Q: The target is a VOC domain-containing protein from Alphaproteobacteria.

Target sequence: MANYTAAARSNYFRVKNPKAFRRWCNRLNLDIIQPDEDGPESFFAITPSDDDTGCWPSFHPESDEEIDIHQELAPHLDPRDVAILMQSGHEKLRFITGFATAVHADGRTVSISLRDIYDRAREEFGQDLSITEAIY

Starting minibinder: NNVTLEELKRLRRKWDIAEAEYEKAKKEFDKFLDEEAHKASLEEFLRHYKHWLRYHNRYKRAERQYYRALAEFN

Folding the sequences together gives this model.
Amino acid sequence: MANYTAAARSNYFRVKNPKAFRRWCNRLNLDIIQPDEDGPESFFAITPSDDDTGCWPSFHPESDEEIDIHQELAPHLDPRDVAILMQSGHEKLRFITGFATAVHADGRTVSISLRDIYDRAREEFGQDLSITEAIY
Amino acid sequence: NNVTLEELKRLRRKWDIAEAEYEKAKKEFDKFLDEEAHKASLEEFLRHYKHWLRYHNRYKRAERQYYRALAEFN
Repeated sequence: MANYTAAARSNYFRVKNPKAFRRWCNRLNLDIIQPDEDGPESFFAITPSDDDTGCWPSFHPESDEEIDIHQELAPHLDPRDVAILMQSGHEKLRFITGFATAVHADGRTVSISLRDIYDRAREEFGQDLSITEAIY
Repeated sequence: NNVTLEELKRLRRKWDIAEAEYEKAKKEFDKFLDEEAHKASLEEFLRHYKHWLRYHNRYKRAERQYYRALAEFN
């Protein structure tokens, strides 16, 4: 059953110091999607390195230290841009998960999950309706 | 200094232990997915999810430590 698998990636954003950002990505086993060149206007996107989970890291690869990837990313961001980190996951057709976080260069975040839809539906349509869980 | 045979054996045992602990954590996460995840809050889901990933991380780190040592031993 180690069949929960995820796919994760970010949008494209600029960073204050490309060399420092690449070192940070390497330390956390993050792959960079583009660019061909490192300049102050280059756009970067990240994804977890090829391992068997596909998840954003929650722990430092070389220790038991729990990390907050959003708080670690924020100081690297160019203040003109917002980073969006998305992750979906599933186990066969039995359930689907998804969550996303927007990261501001000053460390503020906004997060959503796919489960937010249930509360949103109850708010829009009324609290007494039947909403069963989307499992298969 | 080069890696000794005793250090290599120690790291292999550590990796074996981490694998067994990960397999236990994986079975616990699988059971949660089968029985509880459909009704769990996001916070409850993330607690189980992070527990699984903690042990996955420990296992992969032990694996890397062993292979680094093996490369130096050879």

A: All structures and binding effects here are computed predictions, not measurements.

Q: What happens when the binder's second helix takes Lys50 to Glu and Arg58 to Lys?

A: Computed binding drops sharply, and both swaps are discarded. Lys50 had formed a salt bridge with target Glu66, and Arg58 with target Asp64. The variant cannot be placed reliably, so its contacts are unknown. Glu50 may repel Glu66, but this round cannot separate the swaps.

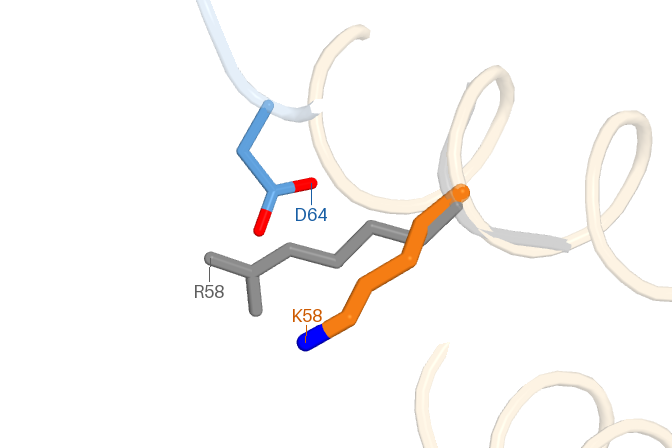
Arg58 to Lys, overlaid on the earlier pose near Asp64, with the old side chain gray, the new orange and target residues blue. Only one of the repeated predictions is pictured each time, with dashes for its possible hydrogen bonds; the text follows the consensus of the predictions, so the two can differ.

Q: What about Asp30 to Asn, in the binder's first helix?

A: It comes out ahead in the prediction and becomes the current lead. Aspartate only grazed target Met1 and Ala2, whereas asparagine rests against Ala2 and hydrogen-bonds to its backbone. The neutral amide, which can donate a hydrogen bond, probably suits this spot better.

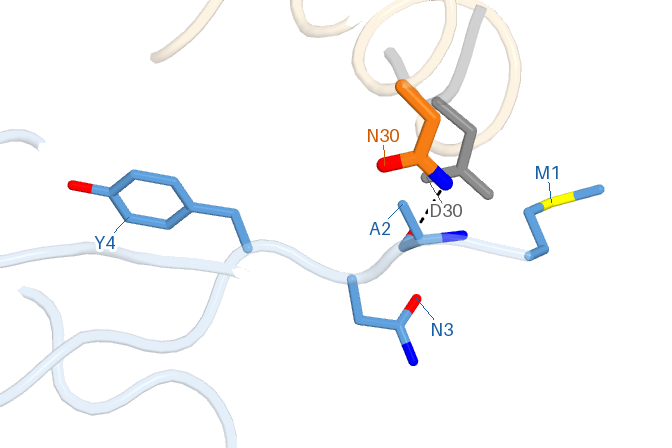
Asp30 to Asn beside target Met1, Ala2, Asn3 and Tyr4.

Q: And the binder's Arg58 to Lys alone?

A: It is predicted to be tolerated, and the current lead stands. Lysine still touches target Asp64 but loses the salt bridge. That bridge seems dispensable, pointing to Glu50 as the likelier problem in the opening round.

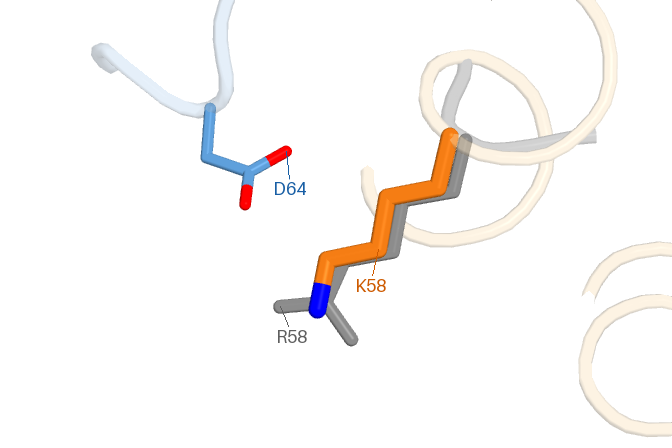
Arg58 to Lys beside target Asp64.

Q: How do Tyr49 to Leu and Trp52 to Tyr fare in the binder's second helix?

A: The pair ranks level with the current lead and is not kept. Leu49 retains target Cys55 but loses Tyr4, Phe99 and a hydrogen bond to Gln87. Tyr52 retains target Thr53 but loses Tyr4 and Cys55. New contacts nearby, including binder Phe45 against target Tyr4, may compensate.

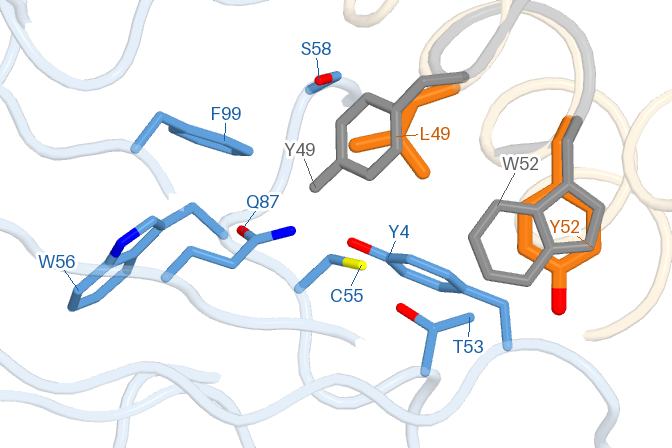
Tyr49 to Leu and Trp52 to Tyr among target Tyr4, Thr53, Cys55, Gln87 and Phe99.

Q: Further along that helix, what does Lys60 to Ser do?

A: Computed binding hardly moves, so lysine stays. Serine gives up a salt bridge to target Asp52 and finds no lasting partner, suggesting that this charge pair adds little.

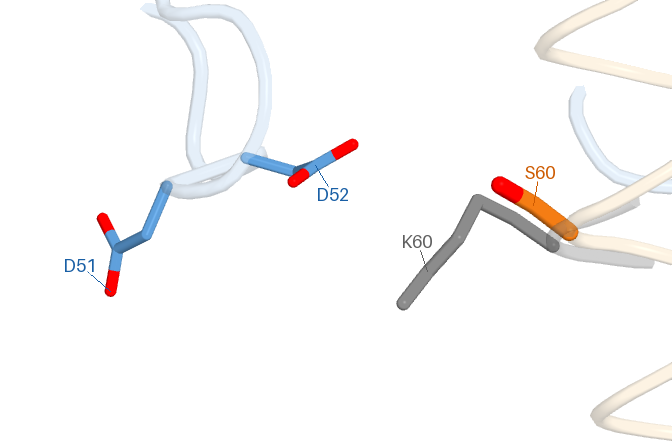
Lys60 to Ser near target Asp51 and Asp52.

Q: What about the binder's Lys50 to Gln?

A: This is expected to reduce affinity and is dropped. Glutamine trades the salt bridge with target Glu66 for a hydrogen bond to Ser58. A neutral polar contact apparently cannot replace the positive charge beside this acidic loop.

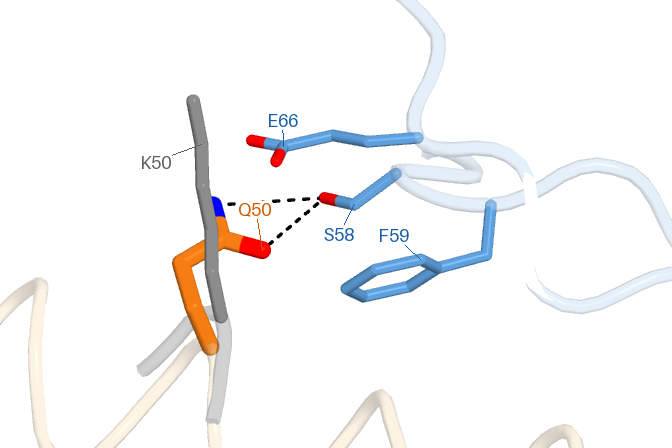
Lys50 to Gln near target Ser58, Phe59 and Glu66.

Q: And Arg61 to Gly, in the same binder helix?

A: The predicted ranking is about the same, and the swap is set aside. Arginine lay against target Glu62 and Ser63, hydrogen-bonded to the Ser63 backbone and paired with Asp64. Glycine keeps none of this, so the contacts do not readily explain the tie, though binder Ala37 and Phe45 newly reach target Phe95.

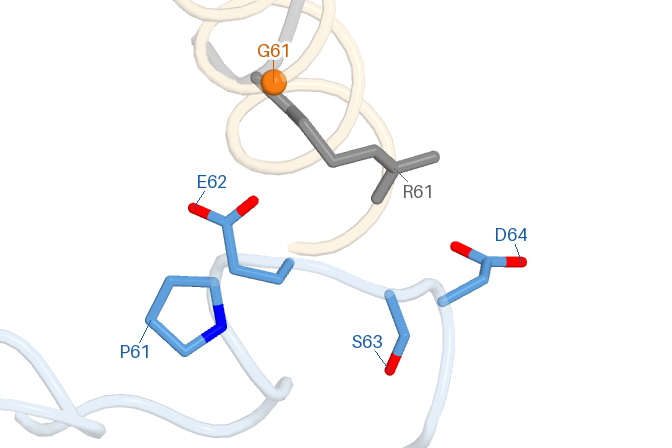
Arg61 to Gly beside target Pro61, Glu62, Ser63 and Asp64.

Q: How does the binder's Lys50 to Arg compare?

A: The prediction treats it as neutral, leaving the current lead in place. Arginine preserves the salt bridge to target Glu66. Alongside the glutamine and glutamate variants, this suggests that positive charge matters more here than exact shape.

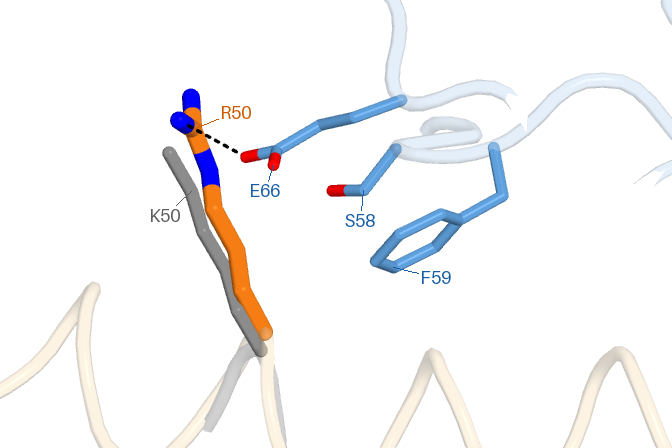
Lys50 to Arg near target Ser58, Phe59 and Glu66.

Q: What follows from Tyr49 to Gln with Arg61 to Lys in the binder?

A: Computed binding goes up, and both join the current lead. Gln49 keeps the contact with target Cys55 and the hydrogen bond to Gln87, while releasing Tyr4 and Phe99. Lys61 leaves target Ser63 and Asp64, stays against Glu62 and hydrogen-bonds to its backbone. Binder Phe45 also reaches target Tyr4. Glutamine may supply tyrosine's polar link with less bulk, but neither swap can be credited alone.

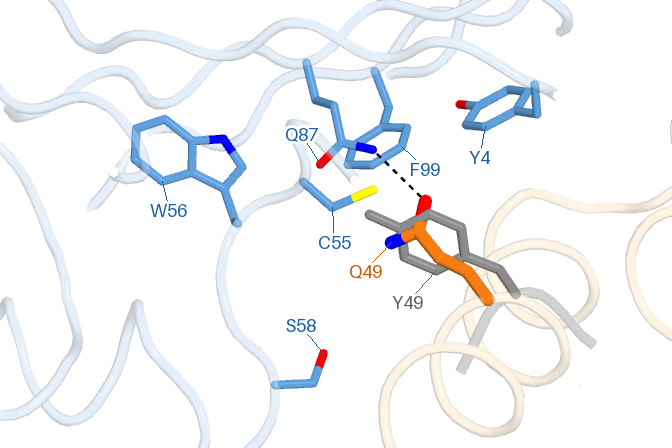
Tyr49 to Gln among target Tyr4, Cys55, Gln87 and Phe99.

Q: What about Ala40 to Pro, in the loop between the binder's helices?

A: It is predicted to be tolerated but is not adopted. Either residue only brushes target Arg115, and the loop seems to accommodate proline's rigid ring.

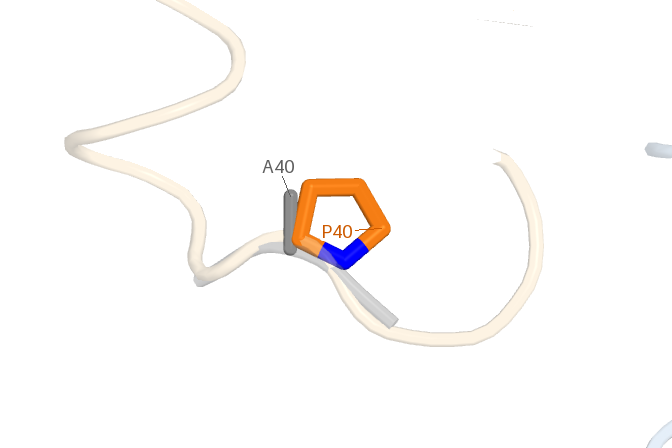
Ala40 to Pro, with no target residue close enough to draw.

Q: And Phe29 to Pro, in the binder's first helix?

A: The variant comes out behind in the prediction, so phenylalanine remains. Its ring lay against target Tyr4; proline makes no stable contact, and binder Leu33 loses Tyr4 too. Proline also lacks the backbone hydrogen a helix relies on, so distortion may add to the lost packing.

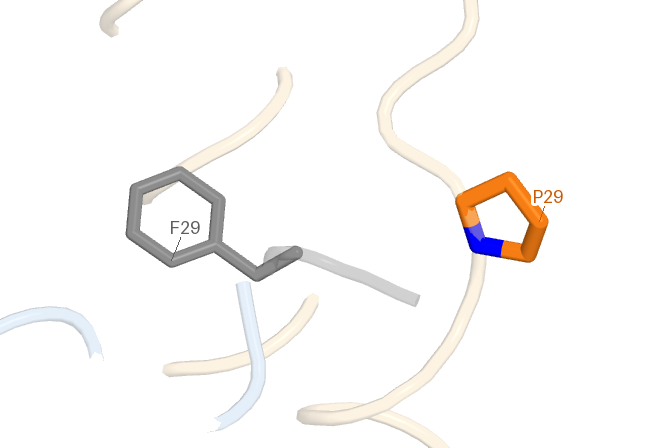
Phe29 to Pro, with the old binder overlaid on the new pose and no target residue close enough to draw.

Q: One helical turn along, what does Leu33 to Val do?

A: It is expected to enhance affinity and enters the current lead. Valine keeps leucine's contacts with target Tyr4 and Phe95 and adds Glu91. Binder Ala37 and Phe45 now meet Phe95, and binder Asp34 gains a backbone hydrogen bond with target Arg94. The shorter side chain may let the helix settle closer.

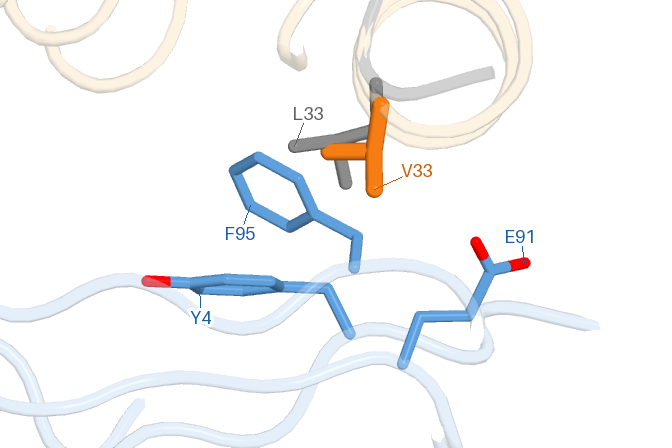
Leu33 to Val among target Tyr4, Glu91 and Phe95.

Q: How does Arg64 to Lys fare, late in the binder's second helix?

A: It ranks lower in the prediction and is discarded. Lysine keeps the salt bridge to target Glu62 but loses arginine's packing against Pro61 and the hydrogen bond to that residue's backbone. Charge alone seems insufficient, as arginine's broad guanidinium group can serve both partners.

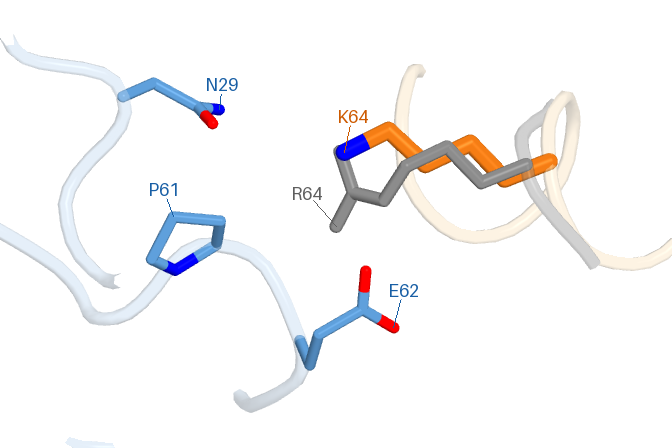
Arg64 to Lys near target Asn29, Pro61 and Glu62.

Q: And Phe45 to Asp, early in that helix?

A: This is predicted to be severely damaging, and the current lead is unchanged. Phenylalanine nestled among target Tyr4, Phe95 and Phe99, while aspartate holds on to none of them. Binder Ala37 also loses Phe95. A small, charged group that favors water is probably a poor match for this aromatic patch.

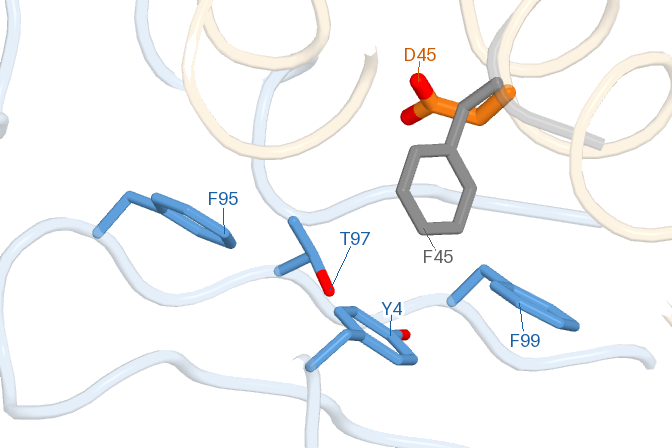
Phe45 to Asp among target Tyr4, Phe95, Thr97 and Phe99.

Q: What about the binder's Val33 to Ile with Lys61 to Tyr?

A: Together they leave computed binding essentially unchanged, and neither is kept. Isoleucine, branched near the backbone like valine, touches the same target residues: Tyr4, Glu91 and Phe95. Tyrosine stays against target Glu62 but loses the backbone hydrogen bond, consistent with binder position 61 being permissive.

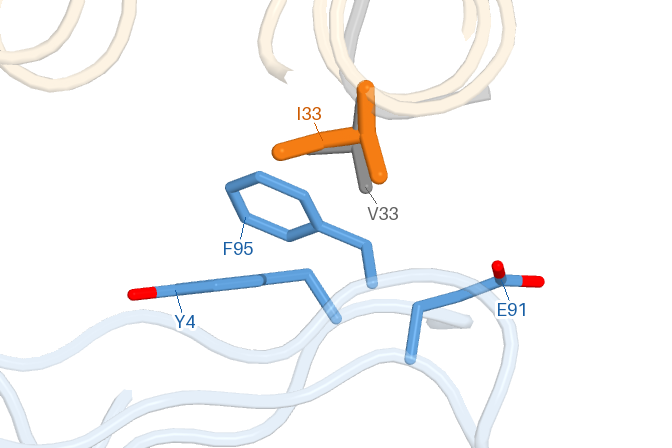
Val33 to Ile among target Tyr4, Glu91 and Phe95.

Q: And Leu42 to Ala, near the start of the binder's second helix?

A: The prediction shows no clear difference, so leucine stays. It lay against target Phe99 and Ser113, which alanine only skims. Binder Phe45 gains target Thr97, perhaps offsetting the loss.

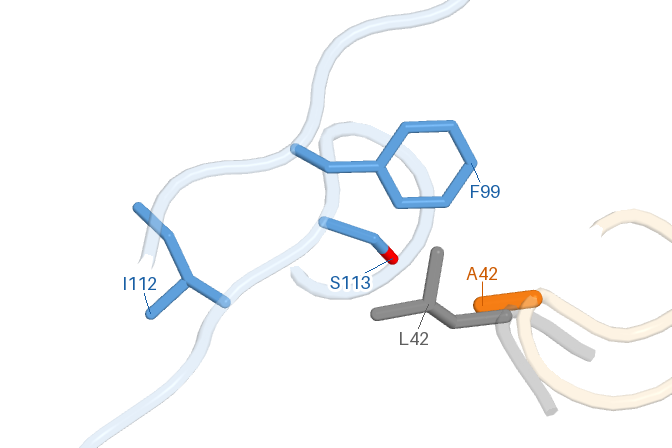
Leu42 to Ala near target Phe99, Ile112 and Ser113.

Q: Which design is best overall?

A: The one combining Asp30 to Asn, Leu33 to Val, Tyr49 to Gln and Arg61 to Lys. It ranks far higher than the start, with a confidently predicted interface.

Final sequence: NNVTLEELKRLRRKWDIAEAEYEKAKKEFNKFVDEEAHKASLEEFLRHQKHWLRYHNRYKKAERQYYRALAEFN

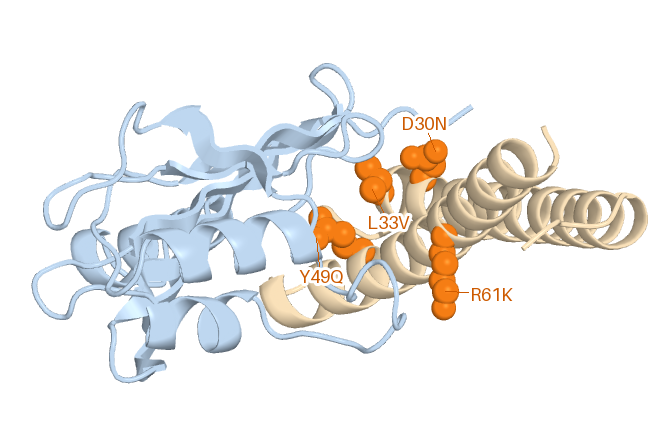
The final complex, with the target pale blue, the binder pale orange and the side chains changed from the start as orange spheres.

Q: What does this target want from a binder?

A: The predictions favor hydrophobic cover for the target's Tyr4, Phe95 and Phe99, supplied by binder Phe45, Phe29 and a compact branched residue such as valine at 33. Along the target's acidic loop, they favor lysine or arginine at binder position 50, facing Glu66, and arginine at 64, engaging Pro61 and Glu62.

Asparagine is preferred over aspartate at binder position 30, although its Ala2 contact does not persist in the final model. Glutamine at 49, reaching target Gln87, is favored in combination with lysine at 61. Binder positions 40, 42, 58, 60 and 61 appear more forgiving. The predictions argue against aspartate at 45, proline at 29, lysine at 64 and losing the positive charge at 50.